The binder covered a largely helical surface of PTS sugar transporter subunit IIA from Selenomonadaceae. Aromatic and aliphatic side chains lined this patch, along with exposed glycines and a few charged groups.

Target sequence: MKMIFVANEHLATALQESLAGYFDRPDTAAVDFCYPDHEAGTRRLAKILSEALDRNPAENFLILADTFGSTAYNETSLLLSRTGLSGRAVVVTGMNLPMAIKYYGLKDAVSLGYLHELQEDAAKESYAG

Starting minibinder: MSEREQEEAAEEVRRIYEEAGANSPKAQFIKRMILDDIYSGGLPSVELAAIYARALVRLLKNR

Computed backbone of the complex, before any changes:
């Protein structure tokens, strides 16, 4: 699946560069949503999604977002809904370098369905314990 | 996972990194990150811990 960083200001690019310190030329994209022109961020994200689907029409997306409710998060969620891609994407919030490393390792080792099961199993463990 | 399963997963991760010869500072950072994730309860199974560790070792080798 295609991994994409989204964040307000320059955090997405910074995290992508930090990940490149661990893995050679990691296959990721980054979208910075900079004030006052958040629409430029949305247009860039739309282009990235479109180009990925041109290469692989069955592509799934793993999106790491800075924080729940940020402009980057909200614009990403709206774009996924508007393009009918919500069911083909997992959005994880609270991104940091360990999370970027973890998901970069998992994105091609597990399926989108397995990631959904992982989230559901964590919920069961929480209430059971 | 249970504490027994956490120790099993940690042993498996250490074995994976040892067998791969993955002892660079970056490899050691990633190994410690995986171990921390195991002991904090961030992984649901020994199997996922092993998949995770093997995937990251493979990526490190591709540098």
């Amino acid at each position: 699946m295609k991994m994409i960083f989204v964040a307000n200001e320059h955090l997405a690019t910074a995290l992508q560069e930090s990940l490149a310190g661990y893995f050679d030329r990691p296959d990721t994209a980054a979208v910075d949503f900079c004030y006052p022109d958040h629409e430029a961020g949305t247009r860039r994200l739309a282009k990235i999604l479109s180009e990925a689907l041109d290469r692989n029409p069955a592509e799934n997306f793993l999106i790491l977002a800075d924080t729940f409710g940020s402009t980057a998060y909200n614009e990403t969620s709206l774009l996924l809904s508007r393009t009918g891609l919500s069911g083909r994407a997992v959005v994880v919030t609270g991104m940091n370098l360990p999370m970027a490393i973890k998901y970069y390792g998992l994105k091609d080792a597990v399926s989108l369905g397995y990631l959904h099961e992982l989230q559901e199993d964590a919920a069961k463990e929480s209430y059971a314990g | 996972m249970s504490e027994r399963e956490q120790e099993e997963a940690a042993e498996e991760v250490r074995r994976i990194y040892e067998e791969a010869g993955a002892n660079s500072p970056k490899a050691q950072f990633i190994k410690r990150m995986i171990l921390d994730d195991i002991y904090s309860g961030g992984l649901p199974s020994v199997e996922l811990a092993a998949i995770y560790a093997r995937a990251l070792v493979r990526l490190l080798k591709n540098r």

All structures and outcomes here were computed, with each mutation's effect inferred from a predicted interface rather than measured. Mutations were made only in the binder, and each mutant was compared with the reference, the best design up to that point.

The first mutant was I51→V/L56→A, in the binder's third helix. I51 grazed target A109 and V110, while L56 lay against target F23, I101 and G105. The pair ranked far better and became the reference. Both smaller side chains made only light contact, but binder L59 and K61 gained hydrogen bonds to the target backbone at A20, Y22 and D24. Removing bulk may have let the binder's tail settle closer.

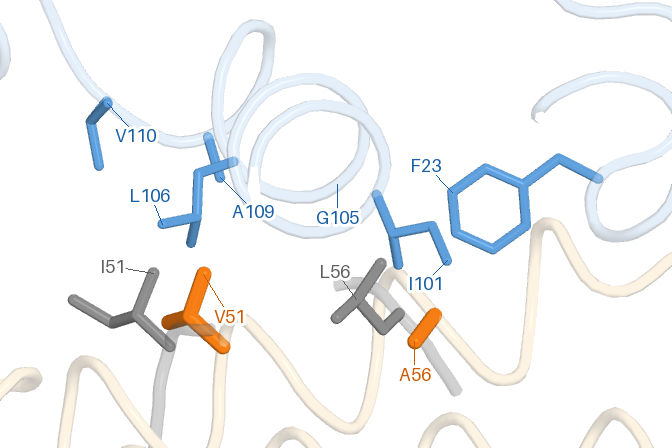
I51→V/L56→A near target F23, I101, G105 and A109, with old side chains gray, new ones orange and target residues blue. Only one of the repeated predictions is pictured each time, with dashes for its possible hydrogen bonds; only those that persist from model to model count as bonds in the text.

F29→Q/I30→M altered the second helix, where F29 rested on target Y22 and I30 on Y22, F23 and I101. This was computed to be strongly unfavorable. The new residues kept those partners, and Q29 even hydrogen-bonded to Y22, but binder K26 and L59 lost their bonds to the target backbone. The flexible replacements may have supported that region less well.

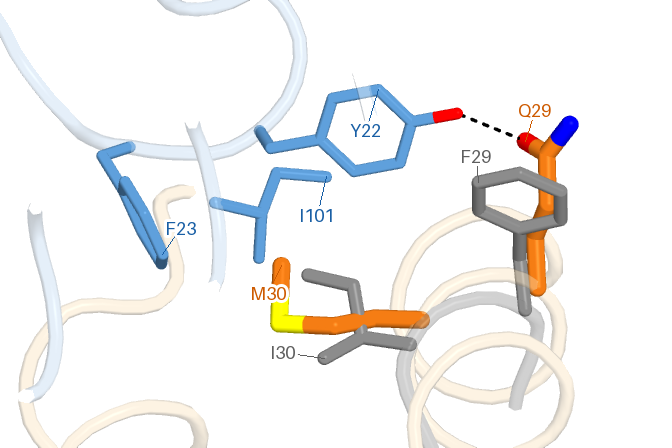
F29→Q/I30→M beside target Y22, F23 and I101.

In L43→F/L48→A, the binder's loop residue L43 had brushed target K102, and L48 had sat against target L106 and Y114. The mutant ranked much worse, and no reliable binding mode was predicted. Losing leucine's nonpolar cover is a plausible cause, though the added ring could also have interfered.

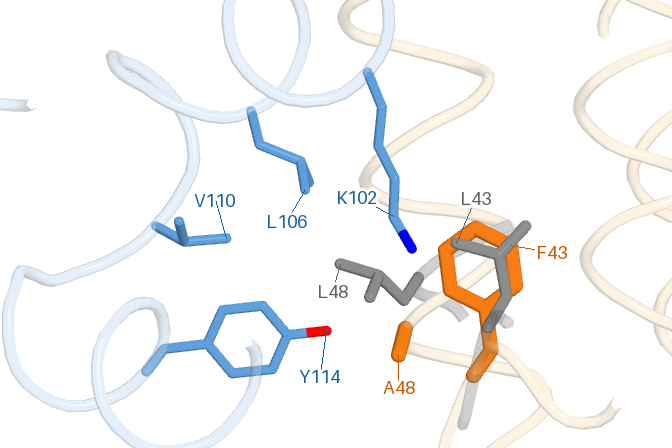
L43→F/L48→A with target K102, L106, V110 and Y114.

I30→T placed a small polar residue where isoleucine met target Y22, F23 and I101. It ranked worse. Threonine held on to I101 alone, suggesting that it was too short or too polar for the aromatic pair.

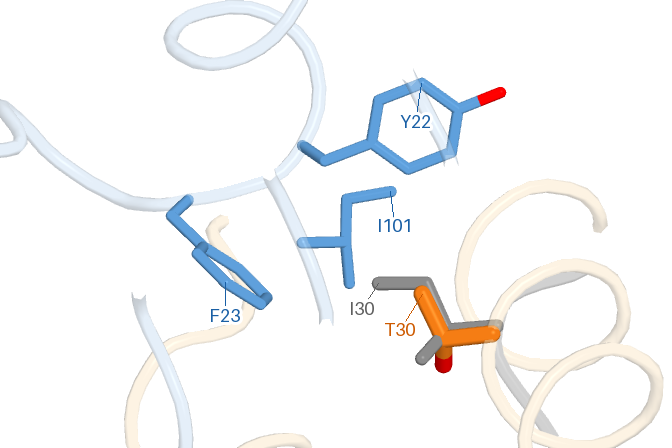
I30→T beside target Y22, F23 and I101.

Y52→L replaced a third-helix tyrosine that leaned on target K102 and L106. The change was computed to be favorable and was carried forward. Leucine kept both partners and added target G105, while binder A56 drew closer to F23. Glycine leaves the helix backbone exposed, and leucine probably fitted that shallow spot better than a rigid ring.

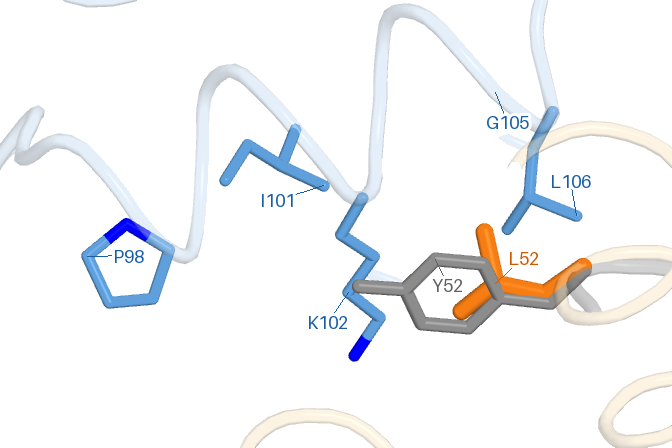
Y52→L near target K102, G105 and L106.

I30→T was then tried on the new reference, where I30 still touched target Y22, F23 and I101. This time the ranking was essentially unchanged, and isoleucine stayed. Threonine again reached only I101, but binder F29 picked up target L97 and L60 picked up F23, perhaps compensating. A mutation's cost can depend on its background.

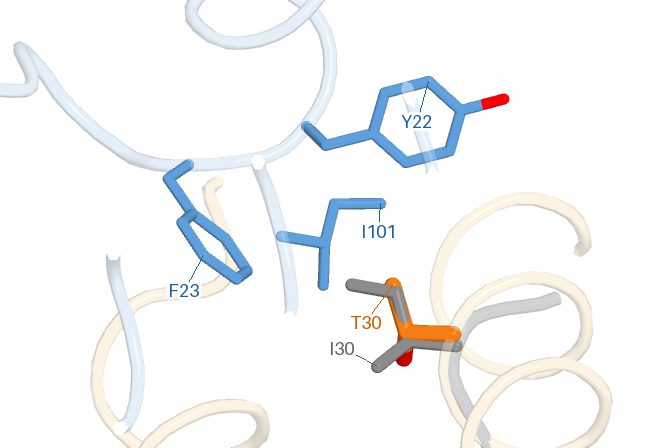
I30→T with target Y22, F23 and I101.

V46→I/R63→L changed a third-helix residue and the binder's C-terminus, neither then in steady contact with the target. The mutant ranked better and took over as the reference. Neither new side chain engaged the target, and binder A56 eased away from F23, so the contacts do not explain the gain.

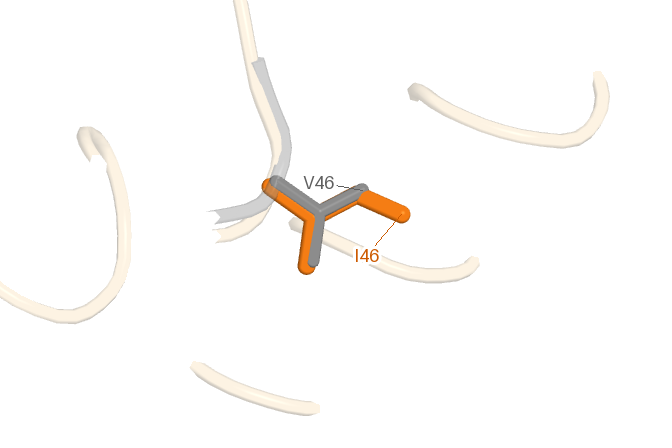
V46→I, with no target residue close enough to be drawn.

G41→M/A55→V enlarged a loop glycine that skimmed target E125 and a helical alanine seated on target G105. The computed effect was unfavorable. M41 found no lasting partner, and V55 stayed on G105. The loop may have needed glycine's flexibility, or valine may have suited the helix less well.

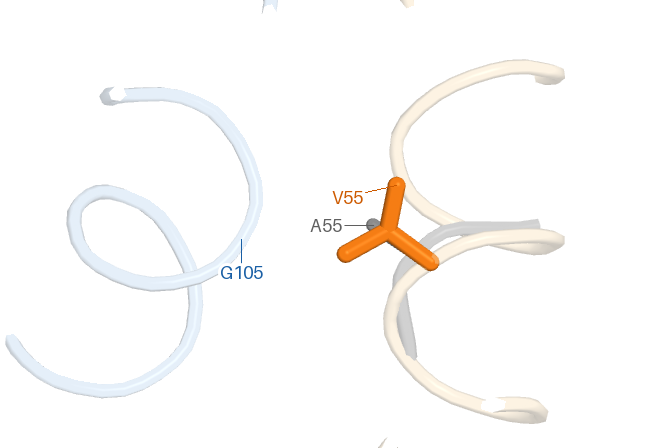
A55→V opposite target G105.

D37→A/G42→E changed two partners of target K102: D37 formed a salt bridge with it, and the backbone of G42 a hydrogen bond. The pair ranked worse. A37 lost contact, E42 supplied a new salt bridge, and binder L48 slipped off target L118. Relocating the charge apparently did not replace the original arrangement.

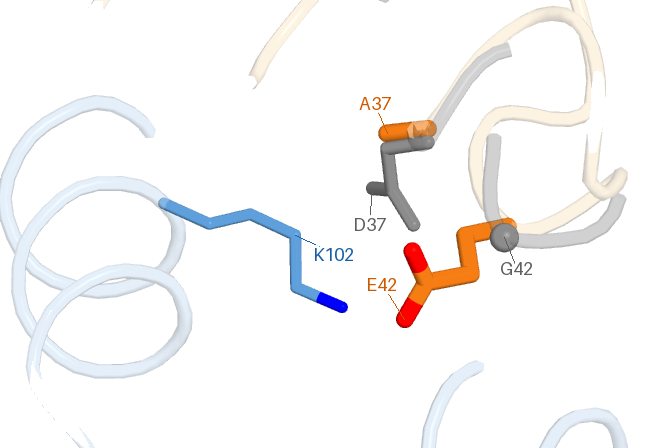
D37→A/G42→E around target K102.

L60→F modified the binder's tail, where leucine lightly touched target Y22 and F23. It was computed to be highly unfavorable. The ring packed against both aromatics, but binder K61 lost its packing on Y22. Added contact may have come at the expense of a better-placed neighbor.

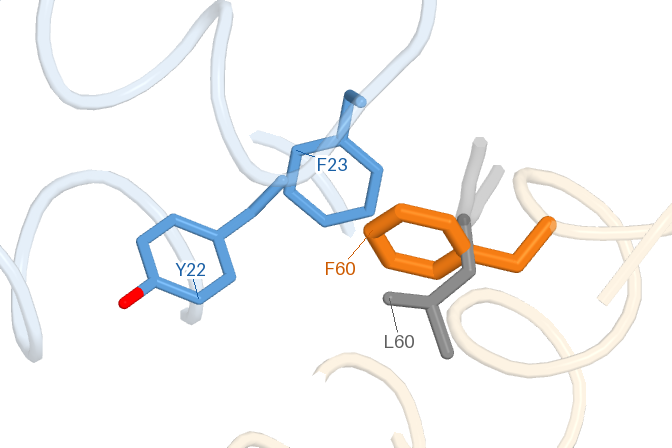
L60→F beside target Y22 and F23.

L52→Y/R58→E changed the leucine covering target K102, G105 and L106, plus an arginine with no stable target partner. The mutant ranked far worse. Y52 missed G105, consistent with the earlier comparison of tyrosine and leucine. E58 remained out of contact, although its reversed charge may have added to the loss.

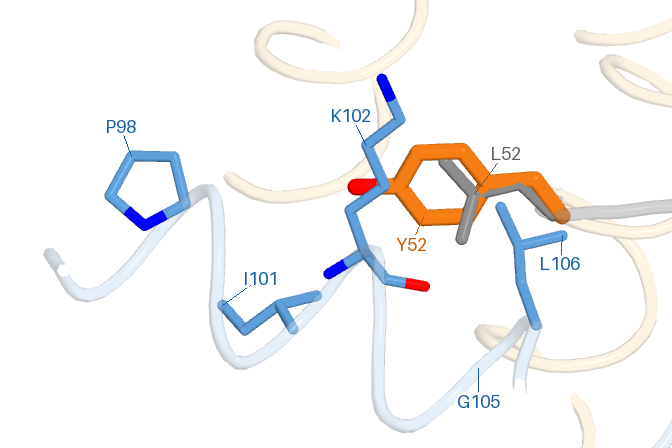
L52→Y near target K102, G105 and L106.

L52→F/A55→V replaced the same leucine and the alanine that shared target G105 with it. The computed result was markedly unfavorable. V55 remained on G105, but F52 exchanged it for I101, and binder P44 and L48 both left target L118. The extra bulk probably shifted the third helix.

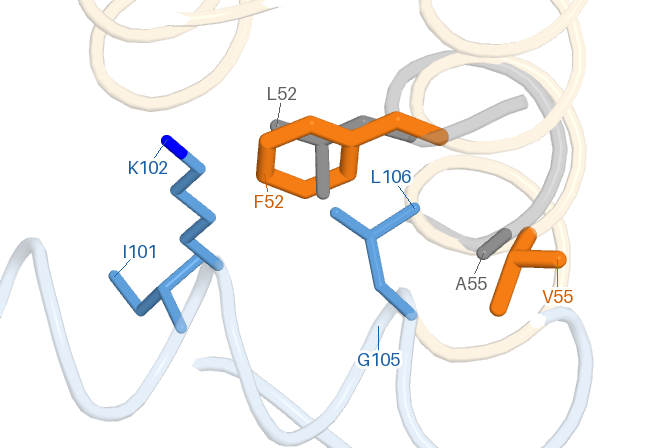
L52→F/A55→V with target I101, K102, G105 and L106.

In M33→Q/L60→G, the methionine had covered target P98 and I101, and the leucine had grazed Y22 and F23. This ranked much worse, with the binder's placement left uncertain. An amide would be a poor match for that nonpolar patch, and glycine could have loosened the tail, but the two effects were not separated.

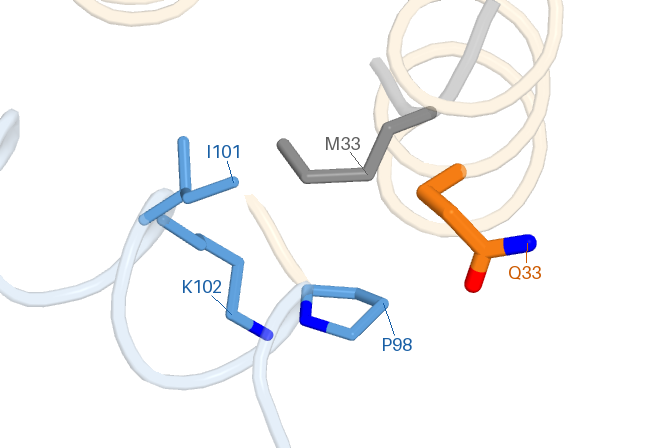
M33→Q near target P98, I101 and K102.

F29→M/L43→M substituted methionines for the ring on target Y22 and the leucine at the edge of target K102. It was computed to be unfavorable. Both contacts persisted, so they offer little explanation, though methionine may pair with tyrosine less well than a flat ring does.

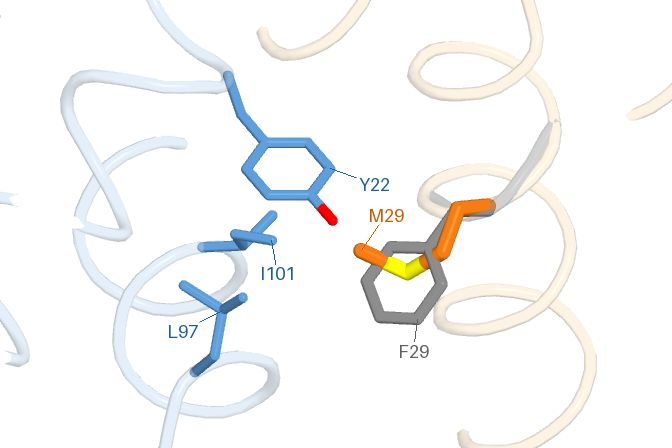
F29→M near target Y22, L97 and I101.

F29→L/I30→A shrank the side chains that together covered target Y22, F23 and I101. The ranking was far worse, and the prediction gave no dependable pose. Too little nonpolar surface may have remained to seat the second helix.

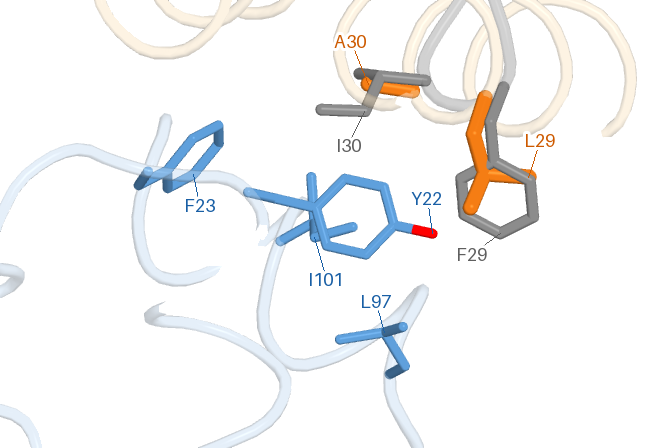
F29→L/I30→A laid onto the reference's pose, with target Y22, F23, L97 and I101.

V51→L/L52→W enlarged a valine that brushed target L106 and A109 and the leucine over K102, G105 and L106. This was computed to be very unfavorable. L51 merely grazed A109, W52 missed G105, and binder G42 lost its hydrogen bond to K102. Like the other rings at position 52, tryptophan seemed unable to lie close to the target's glycine.

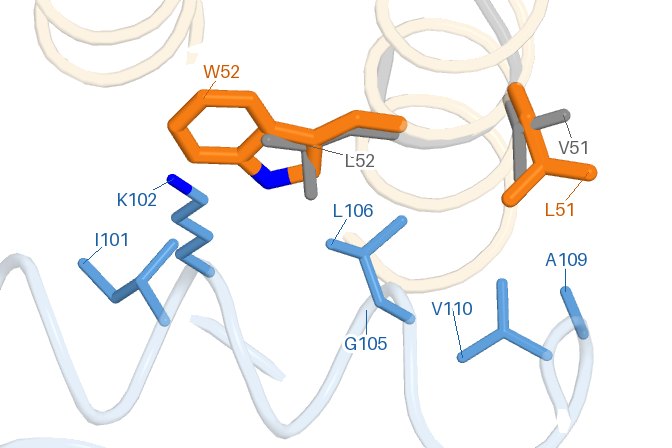
V51→L/L52→W with target K102, G105, L106 and A109.

K26→E/I30→Y altered a lysine that lay along target G21 and Y22 and hydrogen-bonded to the G21 backbone, together with the isoleucine on Y22, F23 and I101. The mutant ranked far worse and could not be placed with confidence. Glutamate cannot donate a hydrogen bond to a backbone carbonyl, and tyrosine may have crowded the site.

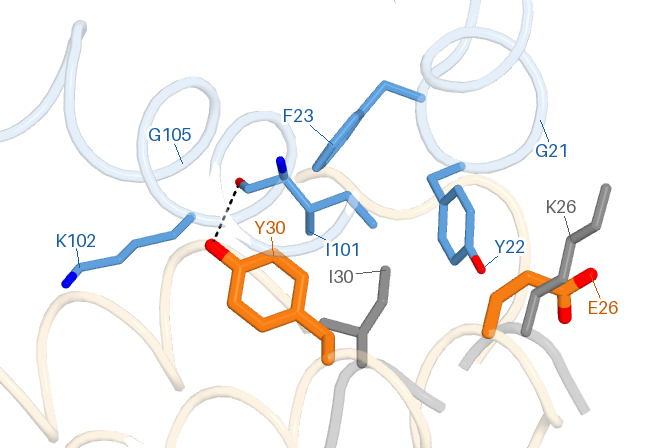
K26→E/I30→Y near target G21, Y22, F23 and I101.

The best design overall carried V46→I/I51→V/Y52→L/L56→A/R63→L. It ranked far better than the start and had a confidently predicted interface.

Final sequence: MSEREQEEAAEEVRRIYEEAGANSPKAQFIKRMILDDIYSGGLPSIELAAVLARAAVRLLKNL

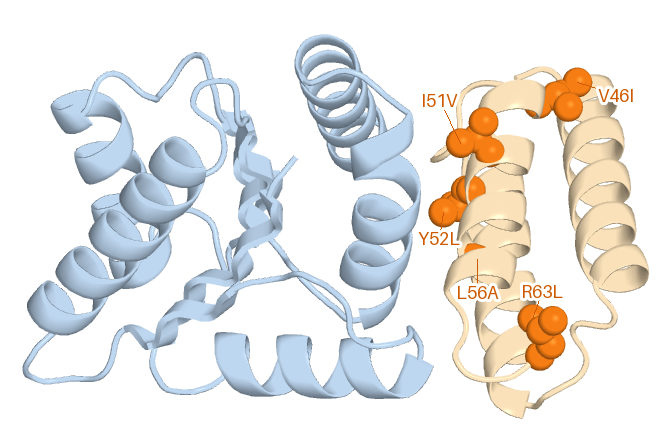
The final complex, with the target pale blue, the binder pale orange and side chains that differ from the start as orange spheres.

For this target, the predictions favored a close-fitting nonpolar face. The clearest preference was leucine at binder position 52, over target K102, G105 and L106, with small residues nearby at 51, 55 and 56. Binder F29, I30 and M33 covered target Y22, F23, P98 and I101, although threonine was tolerated at 30 in one background. P44 and L48 supplied nonpolar contact toward target L106, Y114 and L118.

The favored designs also kept specific polar partners: binder D37 and the G42 backbone for target K102, and K26, L59 and K61 for the target backbone between A20 and D24. Since most mutations came in pairs, many of these individual preferences remain tentative. The predictions argued against rings at 52 or 60, added bulk opposite target G105, and stripping nonpolar surface from the second helix.